Designing a minibinder for Ribonuclease VapC

The target is Ribonuclease VapC: MVIDTSALIAILLDEPERRAFTEAIESAESRTVSAATLLETAIFVESRFGPEGASDLDHLLETADVEVAPVDVEQLRIARRAFSRYGKGRHAAGLNFGACFAYALAQALGEPLLFKGDDFGRTDVEAAVPAKRS

The starting binder is: DVIDRIEEILSNPDVSEAAVDDLIDEIESMSDEEKLEAMEEFLRLYRRARDSGSLSSERVRKIVRKLLRVFFRFFVTDRDAFRRRRRR

Folding the sequences together gives this model.
Amino acid sequence: MVIDTSALIAILLDEPERRAFTEAIESAESRTVSAATLLETAIFVESRFGPEGASDLDHLLETADVEVAPVDVEQLRIARRAFSRYGKGRHAAGLNFGACFAYALAQALGEPLLFKGDDFGRTDVEAAVPAKRS
Amino acid sequence: DVIDRIEEILSNPDVSEAAVDDLIDEIESMSDEEKLEAMEEFLRLYRRARDSGSLSSERVRKIVRKLLRVFFRFFVTDRDAFRRRRRR
Repeated sequence: MVIDTSALIAILLDEPERRAFTEAIESAESRTVSAATLLETAIFVESRFGPEGASDLDHLLETADVEVAPVDVEQLRIARRAFSRYGKGRHAAGLNFGACFAYALAQALGEPLLFKGDDFGRTDVEAAVPAKRS
Repeated sequence: DVIDRIEEILSNPDVSEAAVDDLIDEIESMSDEEKLEAMEEFLRLYRRARDSGSLSSERVRKIVRKLLRVFFRFFVTDRDAFRRRRRR
């Protein structure tokens, strides 16, 4: 299972999806986050909550036994194609810069992606948690 | 002392499953503040062992995963330890 920034933020900010996302993380066979996704999340939580927010992110990833994956050229190729197909201004999915890394890692590993919101659901990525009805 | 027992487990692959289960039961009975302190100290010891290559034994890695799960459940589900920074 690959974890997107949106899922990490939902857990750390105690959003409604937190329980479903933590249950999915706990039950998964493997948990991986892109180094690019981790940096994006770290910048957000440190900017909003300071060093304590950064510490909470580190604690979350460590206790959940999440592996950090480097970004490689295969992922770059996948991310470029993903932006051409699903990118903001090109498709309803509207993937931005950060989203392309999470998408690319999920596709490179052949694993589902854990995310919040509608963007990734409009792509061909497998969702780790089905979208909840309103 | 919970931290001393965690340290022994990380350095000694021959620790019994009963001793590990007793440790987990003790951790789960601790106060939220004690659990938070134990979690932070465990993660410090875990990082040191991981970075030095001391987690080579499959048995030690399985025990570490058990402890990680205990603290993961505490960190993500216990409102008092995590939510105090966001709520009053």

All structures and binding effects here are model predictions, not experimental findings.

1. Compare the candidate carrying L68H, F72V and R86V with its parent, the starting binder: which is predicted to bind more tightly? The parent. In binder helix 4, Phe72 covers the target's Thr22, Ile25, Leu60, Thr63 and Ala64. The smaller valine reaches Glu26 but gives up the first three, probably leaving a hydrophobic patch underfilled. His68 adds a hydrogen bond to the target's Thr63 backbone, binder Met39 and Glu40 lose contact, and position 86 stays free.

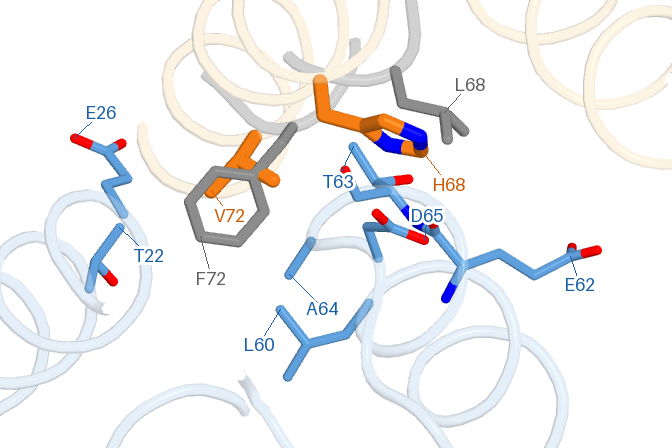
F72V and L68H near the target's Leu60, Thr63 and Asp65, with old side chains gray, new ones orange and target residues blue. These views use one predicted model apiece and draw its polar contacts as dashes; only those that persist from model to model count as bonds in the text.

2. Would E40K, F72H, F82L and R83I together be a predicted gain or loss for binding? A loss, and the candidate cannot be placed reliably. Histidine is smaller and more polar than Phe72, so it may suit that patch poorly. The mutations also alter binder Glu40, against the target's His59, and Phe82 in helix 5, against the target's Leu12 and Asp56.

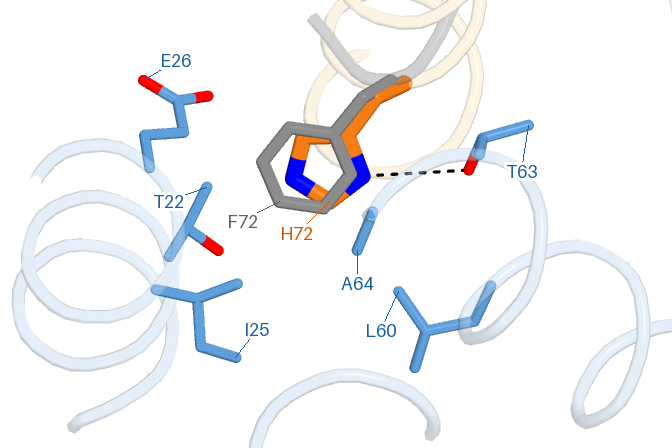
F72H among the target's Thr22, Ile25, Leu60 and Thr63.

3. Judge the candidate with M39A, R50Y, V76N and R83Q: does predicted binding drop? Yes, it drops, and the binding mode becomes uncertain. Alanine shortens Met39 in binder helix 3, which lies against the target's His59 and Thr63. Asparagine puts a polar group where Val76 meets the target's Thr22. Lost nonpolar contact is a plausible cause, since binder Arg50 and Arg83 make little or no contact in the parent.

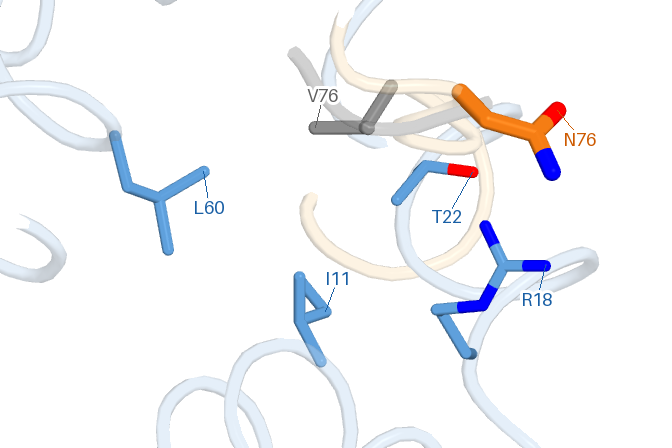
V76N near the target's Arg18 and Thr22, laid onto the parent's pose.

4. Would one expect L43W, R73G, V76M and F82V to weaken binding relative to the parent? Yes, weaker binding is predicted, in a different pose. Binder Trp43 hydrogen-bonds to the target's His59 but loses Thr63, and Met76 moves to the target's Leu12, Phe49, Gly53 and Asp56. Gly73 trades a salt bridge with the target's Glu26 for a backbone hydrogen bond to Ile11, while Val82 holds nothing steadily. The new contacts apparently do not repay the old.

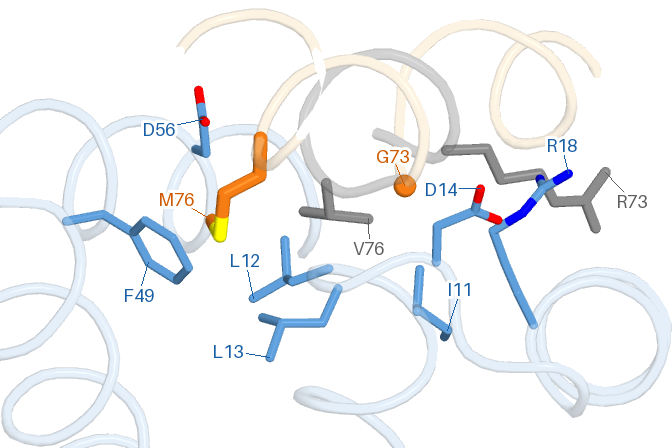
V76M and R73G near the target's Ile11, Leu12 and Phe49, with the parent laid onto the new pose.

5. Is a candidate with L43K, R50N, F72G and V76N worth synthesizing for tighter predicted binding? No, it is predicted to bind far worse, with no dependable placement. Glycine removes the Phe72 ring and tends to destabilize helices. Lys43 puts a charge where leucine meets the target's His59 and Thr63, and position 76 turns polar. Losing three nonpolar contacts at once likely explains the damage.

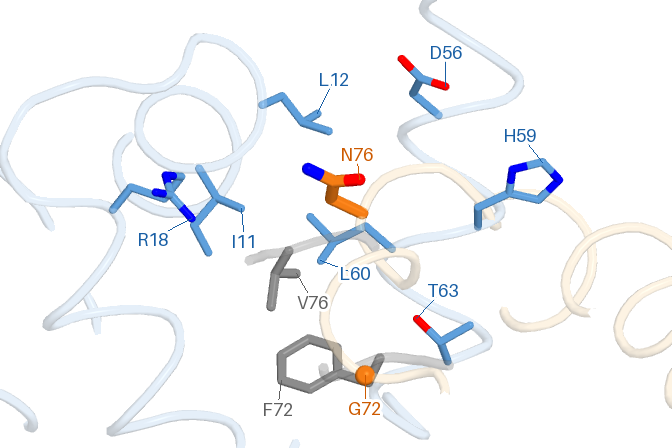
F72G and V76N near the target's Arg18, Leu60 and Thr63, laid onto the parent's pose.

6. Would you expect L43T, R69W, F72L and R85E to help the binder engage the target? No, they should hinder it greatly, and the modelled pose is unreliable. Two binder salt bridges are removed, Arg69 to the target's Glu26 and Arg85 to its Asp56, and Glu85 may be repelled by that acidic surface. The nonpolar side chains at binder positions 43 and 72 also shrink.

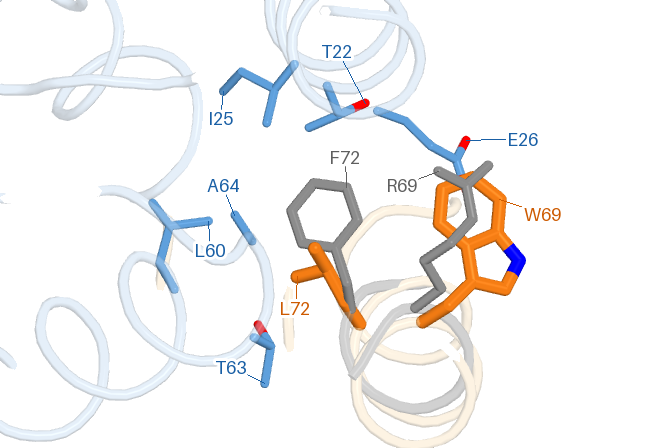
F72L and R69W near the target's Ile25, Glu26 and Leu60, laid onto the parent's pose.

7. Which is predicted to bind more tightly, the parent or a candidate with L43I, R47I, R73I and R86Q? The parent, by a wide margin; the candidate finds no convincing position. Isoleucine cannot reproduce the salt bridges from binder Arg47 to the target's Glu62 or from Arg73 to its Glu26. Its branching may also fit the target's His59 and Thr63 less well than Leu43 does.

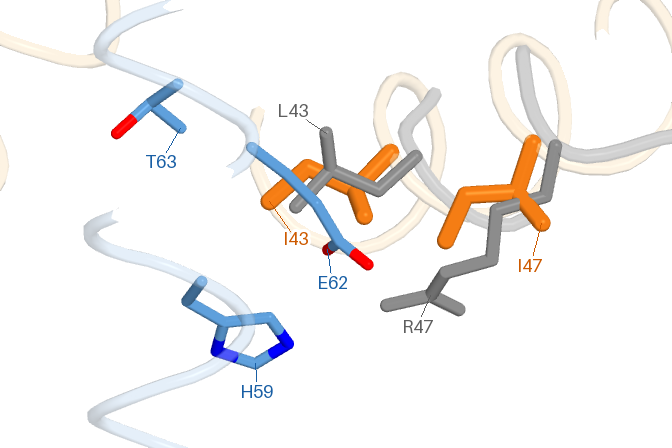
L43I and R47I beside the target's His59, Glu62 and Thr63.

8. Would R69K, F75L and R85F be a gain or a loss in predicted binding? A gain, and this candidate becomes the parent. In binder helix 5, Arg85 pairs with the target's Asp56 and hydrogen-bonds to its Glu52 backbone. Phe85 instead nestles against the target's Leu12, Val45, Phe49, Gly53 and Asp56, a largely nonpolar site suited to a ring, while binder Arg84 takes over the salt bridge. Leu75 keeps the target's His59, trades Asp56 and Leu60 for Thr63, and gains a backbone hydrogen bond to Arg18. Lys69 gives up the Glu26 salt bridge. Burying Phe85 may drive the gain, but it is not tested alone.

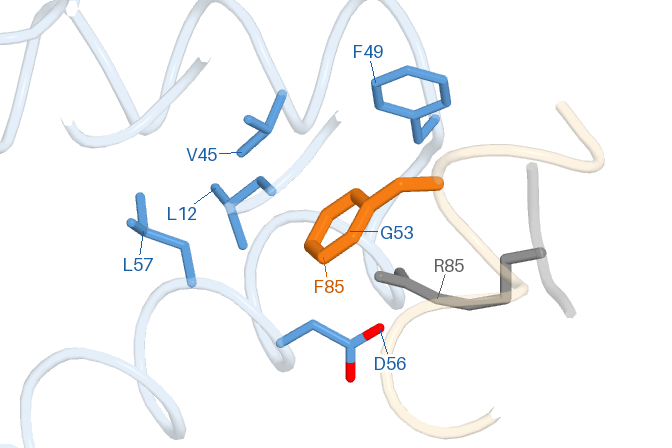
R85F among the target's Leu12, Val45, Phe49 and Asp56, with the previous parent laid onto the new pose.

9. Judge L36F, E40L and R88Q together: does predicted binding fall? Yes, steeply, leaving the pose in doubt. In the parent, binder Glu40 rests against the target's His59, Arg88 only grazes its Arg48 and Phe49, and Leu36 has no steady partner. Losing a polar group beside His59 may matter, but these modest contacts do not explain so large a fall.

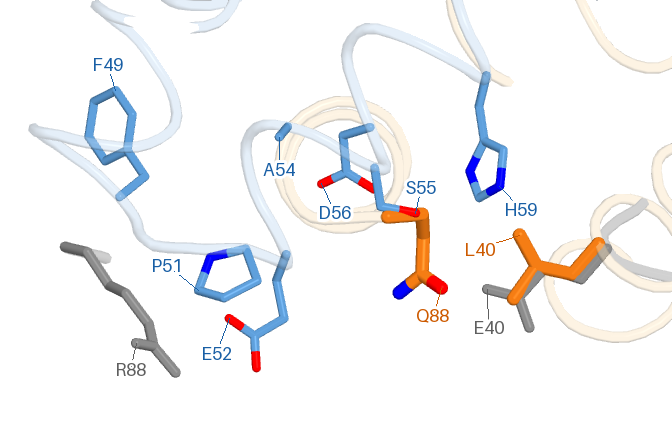
R88Q and E40L near the target's Phe49, Glu52 and His59, laid onto the parent's pose.

10. Is a candidate with M39F, E58P and F85R predicted to bind less well than the parent? Yes, much weaker binding is predicted, with no trustworthy pose. Arg85 takes the ring out of the target's nonpolar site, although the starting binder docks with arginine there. Phe39 adds bulk beside the target's His59 and Thr63. Binder position 58 has no steady contact, but proline could disturb helix 4.

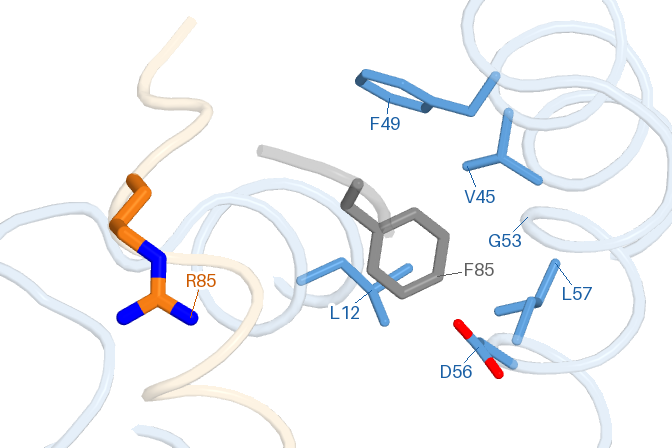
F85R near the target's Leu12, Val45 and Phe49, laid onto the parent's pose.

11. If tighter predicted binding is the goal, is a candidate with I6M, D32I, L36F and R79L worth making? Yes, it is predicted to bind far better and becomes the parent. In binder helix 5, Arg79 only brushes the target's Asp14, whereas Leu79 settles against Leu12, a natural nonpolar partner. The other three positions make no steady contact, though they might influence the fold. The pose shifts: binder Glu40 hydrogen-bonds to the target's His59 and Phe82 moves against it, while Met39 and Leu75 shed contacts. Leu79 is the most visible contributor, but the credit belongs to the set.

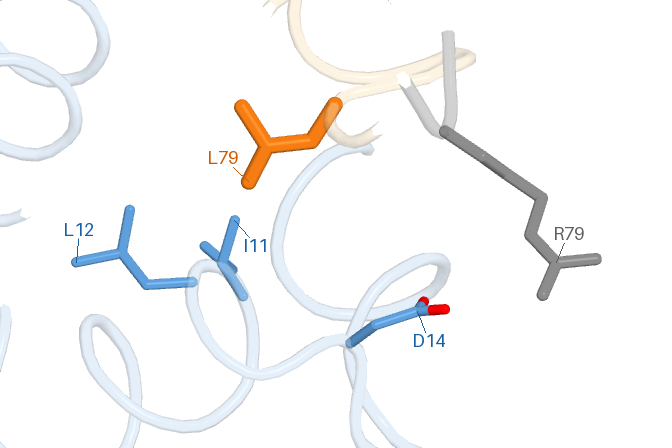
R79L beside the target's Ile11, Leu12 and Asp14.

12. Would you expect L68Q, F71K, L75V and R87I to improve engagement? No, they should hinder it badly, and the docking is unresolved. Binder Leu68 lies against the target's Thr63 and Asp65, and Leu75 against its His59. Making one polar and the other shorter probably loosens helix 4. Binder Phe71 and Arg87 only skim the target, though a charge at 71 might disturb the binder's own packing.

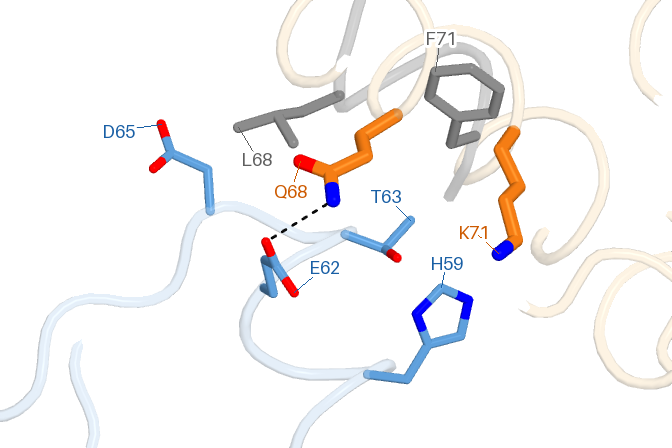
L68Q and F71K near the target's His59, Thr63 and Asp65.

13. Compare a candidate carrying L68M, L79A, F82Y and R86I with the parent: which has the tighter predicted binding? The parent, by far. Binder Arg86 now forms a salt bridge with the target's Asp56 and hydrogen bonds to Ser55 and the Glu52 backbone, none of which isoleucine can make. Ala79 loses the target's Leu12. As the pose shifts, Tyr82 leaves the target's His59 for Ile11 and Arg18, and Met68 trades Asp65 for Glu62. Helix 5 seems to lose its polar and nonpolar grip together.

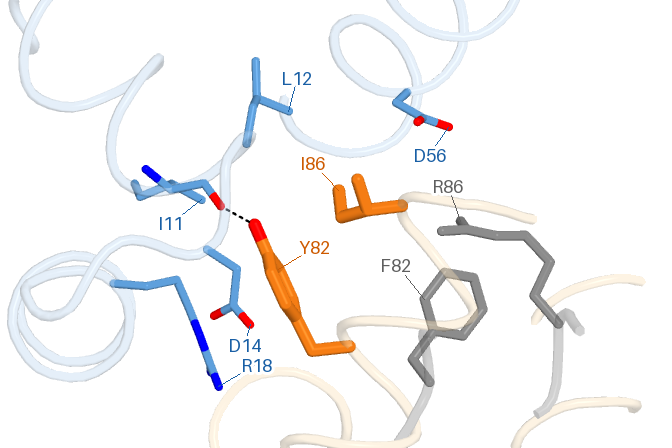
F82Y and R86I near the target's Ile11, Arg18 and Asp56, with the parent laid onto the new pose.

14. Would M39L, L68Y, F82P and R83S amount to a predicted gain or loss? A large loss, with no credible placement. Proline removes the Phe82 ring from the target's His59 and may kink binder helix 5. Serine cannot replace the salt bridge that Arg83 now makes with the target's Asp56, and Tyr68 may be too bulky beside its Thr63.

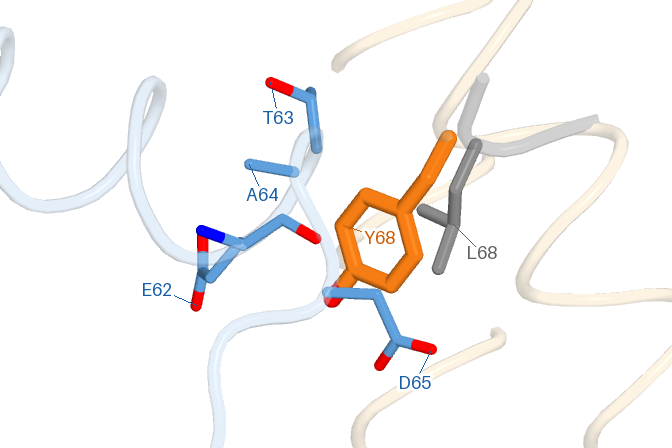
L68Y beside the target's Thr63 and Asp65, laid onto the parent's pose.

15. Judge the candidate with R48E, D51A, K69R and T77N: does predicted binding drop? No, it holds about steady, and the parent stays. Binder positions 48 and 51 have no steady target partner, and Asn77 gives up only a faint touch on the target's Arg18. Arginine and lysine at 69 both lean against the target's Glu26, suggesting either will serve. Binder Leu43 loses the target's His59 without an evident net cost.

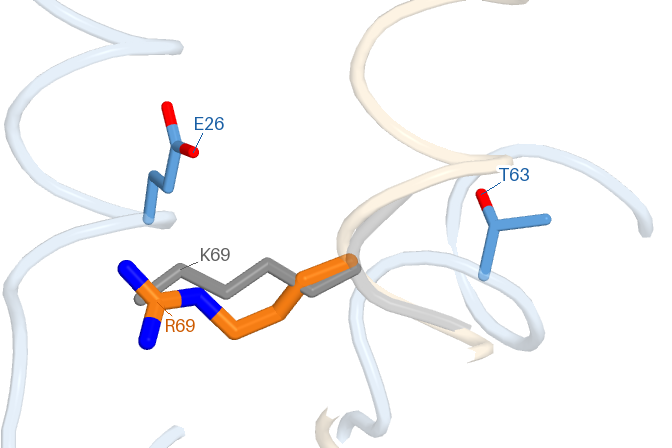
K69R near the target's Glu26 and Thr63.

16. Would one anticipate a decline in predicted binding from R65E, F71L and R83N? Yes, a large one, and the pose is uncertain. Binder Arg65 sits near the target's like-charged Arg31, so reversing its charge looks attractive. But it also hydrogen-bonds to the target's Ala64 backbone and touches Asp65, which could repel glutamate. Asn83 meanwhile forfeits the salt bridge to the target's Asp56, so the reversal cannot be judged alone.

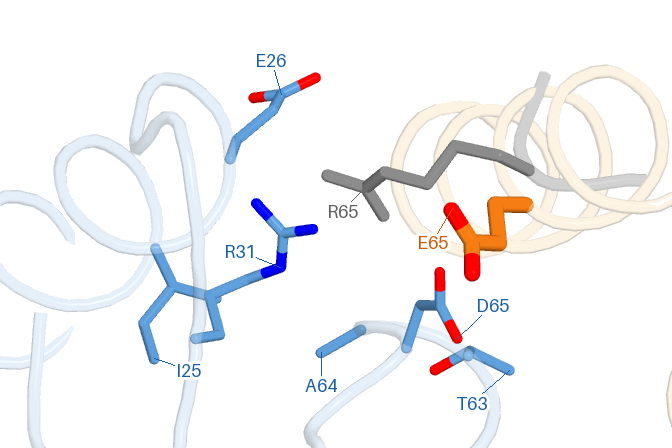
R65E near the target's Arg31, Ala64 and Asp65, laid onto the parent's pose.

17. Is a candidate with R47N, K69Y, R83H and R86Y worth synthesizing for tighter predicted binding? No, it is predicted to bind far worse and cannot be docked with confidence. It removes the salt bridges from binder Arg47 to the target's Glu62 and from Arg83 and Arg86 to its Asp56, along with the positive charge beside its Glu26. Largely neutral replacements probably complement this acidic surface poorly.

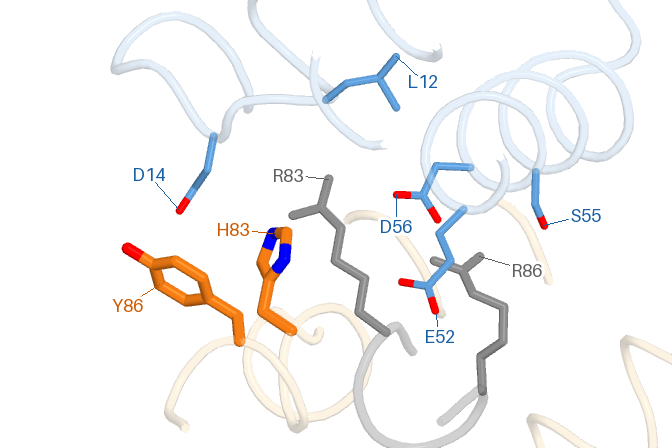
R86Y and R83H near the target's Glu52, Ser55 and Asp56, laid onto the parent's pose.

18. Would you expect R50S, L68R and F82G to help engagement? No, they should hinder it severely. Binder Arg68 does gain a salt bridge to the target's Asp65 and a hydrogen bond to its Glu62 backbone, while Ser50 loses only a glancing contact. But Gly82 loses the target's His59 and, in a shifted pose, binder Glu40 loses its hydrogen bond there and Phe72 slips off the target's Ile25. The new ion pair apparently cannot offset these losses.

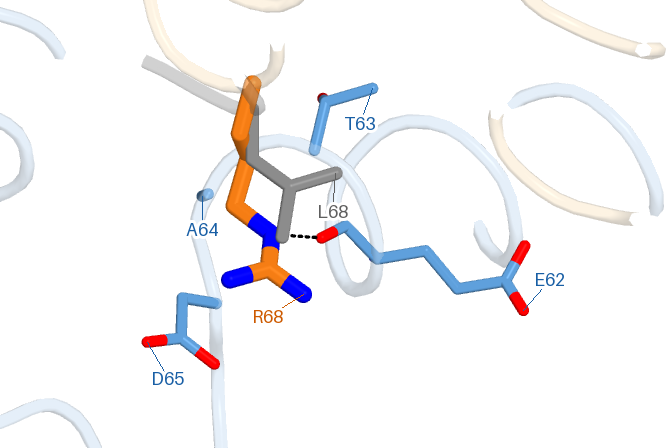
L68R beside the target's Glu62, Thr63 and Asp65.

The best design is candidate 11, which adds I6M, D32I, L36F and R79L to R69K, F75L and R85F. It has a confidently modelled interface and is predicted to bind far better than the starting binder. Its sequence is: DVIDRMEEILSNPDVSEAAVDDLIDEIESMSIEEKFEAMEEFLRLYRRARDSGSLSSERVRKIVRKLLKVFFRFLVTDLDAFRRFRRR

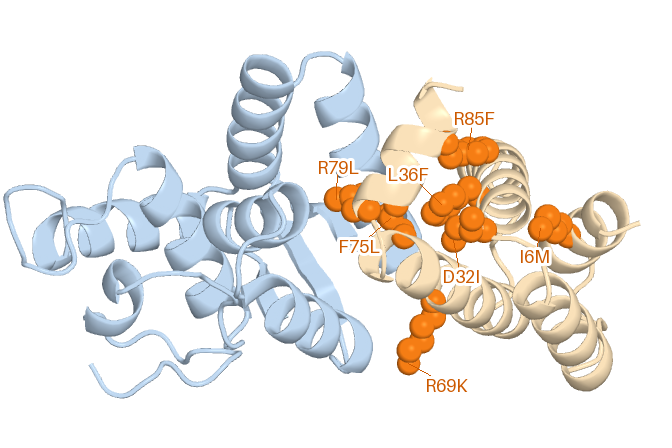
The final complex, with the target pale blue, the binder pale orange and side chains that differ from the start as orange spheres.

The predictions favor a nonpolar center bordered by positive charges, though every mutation is tested in company. The binder's Phe72 covers the target's patch around Ile25, Leu60 and Thr63, flanked by Leu68 and Val76. Leu43, Leu75 and Phe82 surround the target's His59, to which Glu40 hydrogen-bonds, and Leu79 meets the target's Leu12. Phe85 arrives with a predicted gain but has no steady contact in the final pose.

For the target's acidic residues, the predictions favor long basic side chains: binder Arg47 at Glu62, Arg73 and lysine or arginine at 69 beside Glu26, and Arg83 and Arg86 at Asp56. They argue against shrinking the nonpolar contacts or making them polar, neutralizing those arginines, and putting proline or glycine into the binding helices.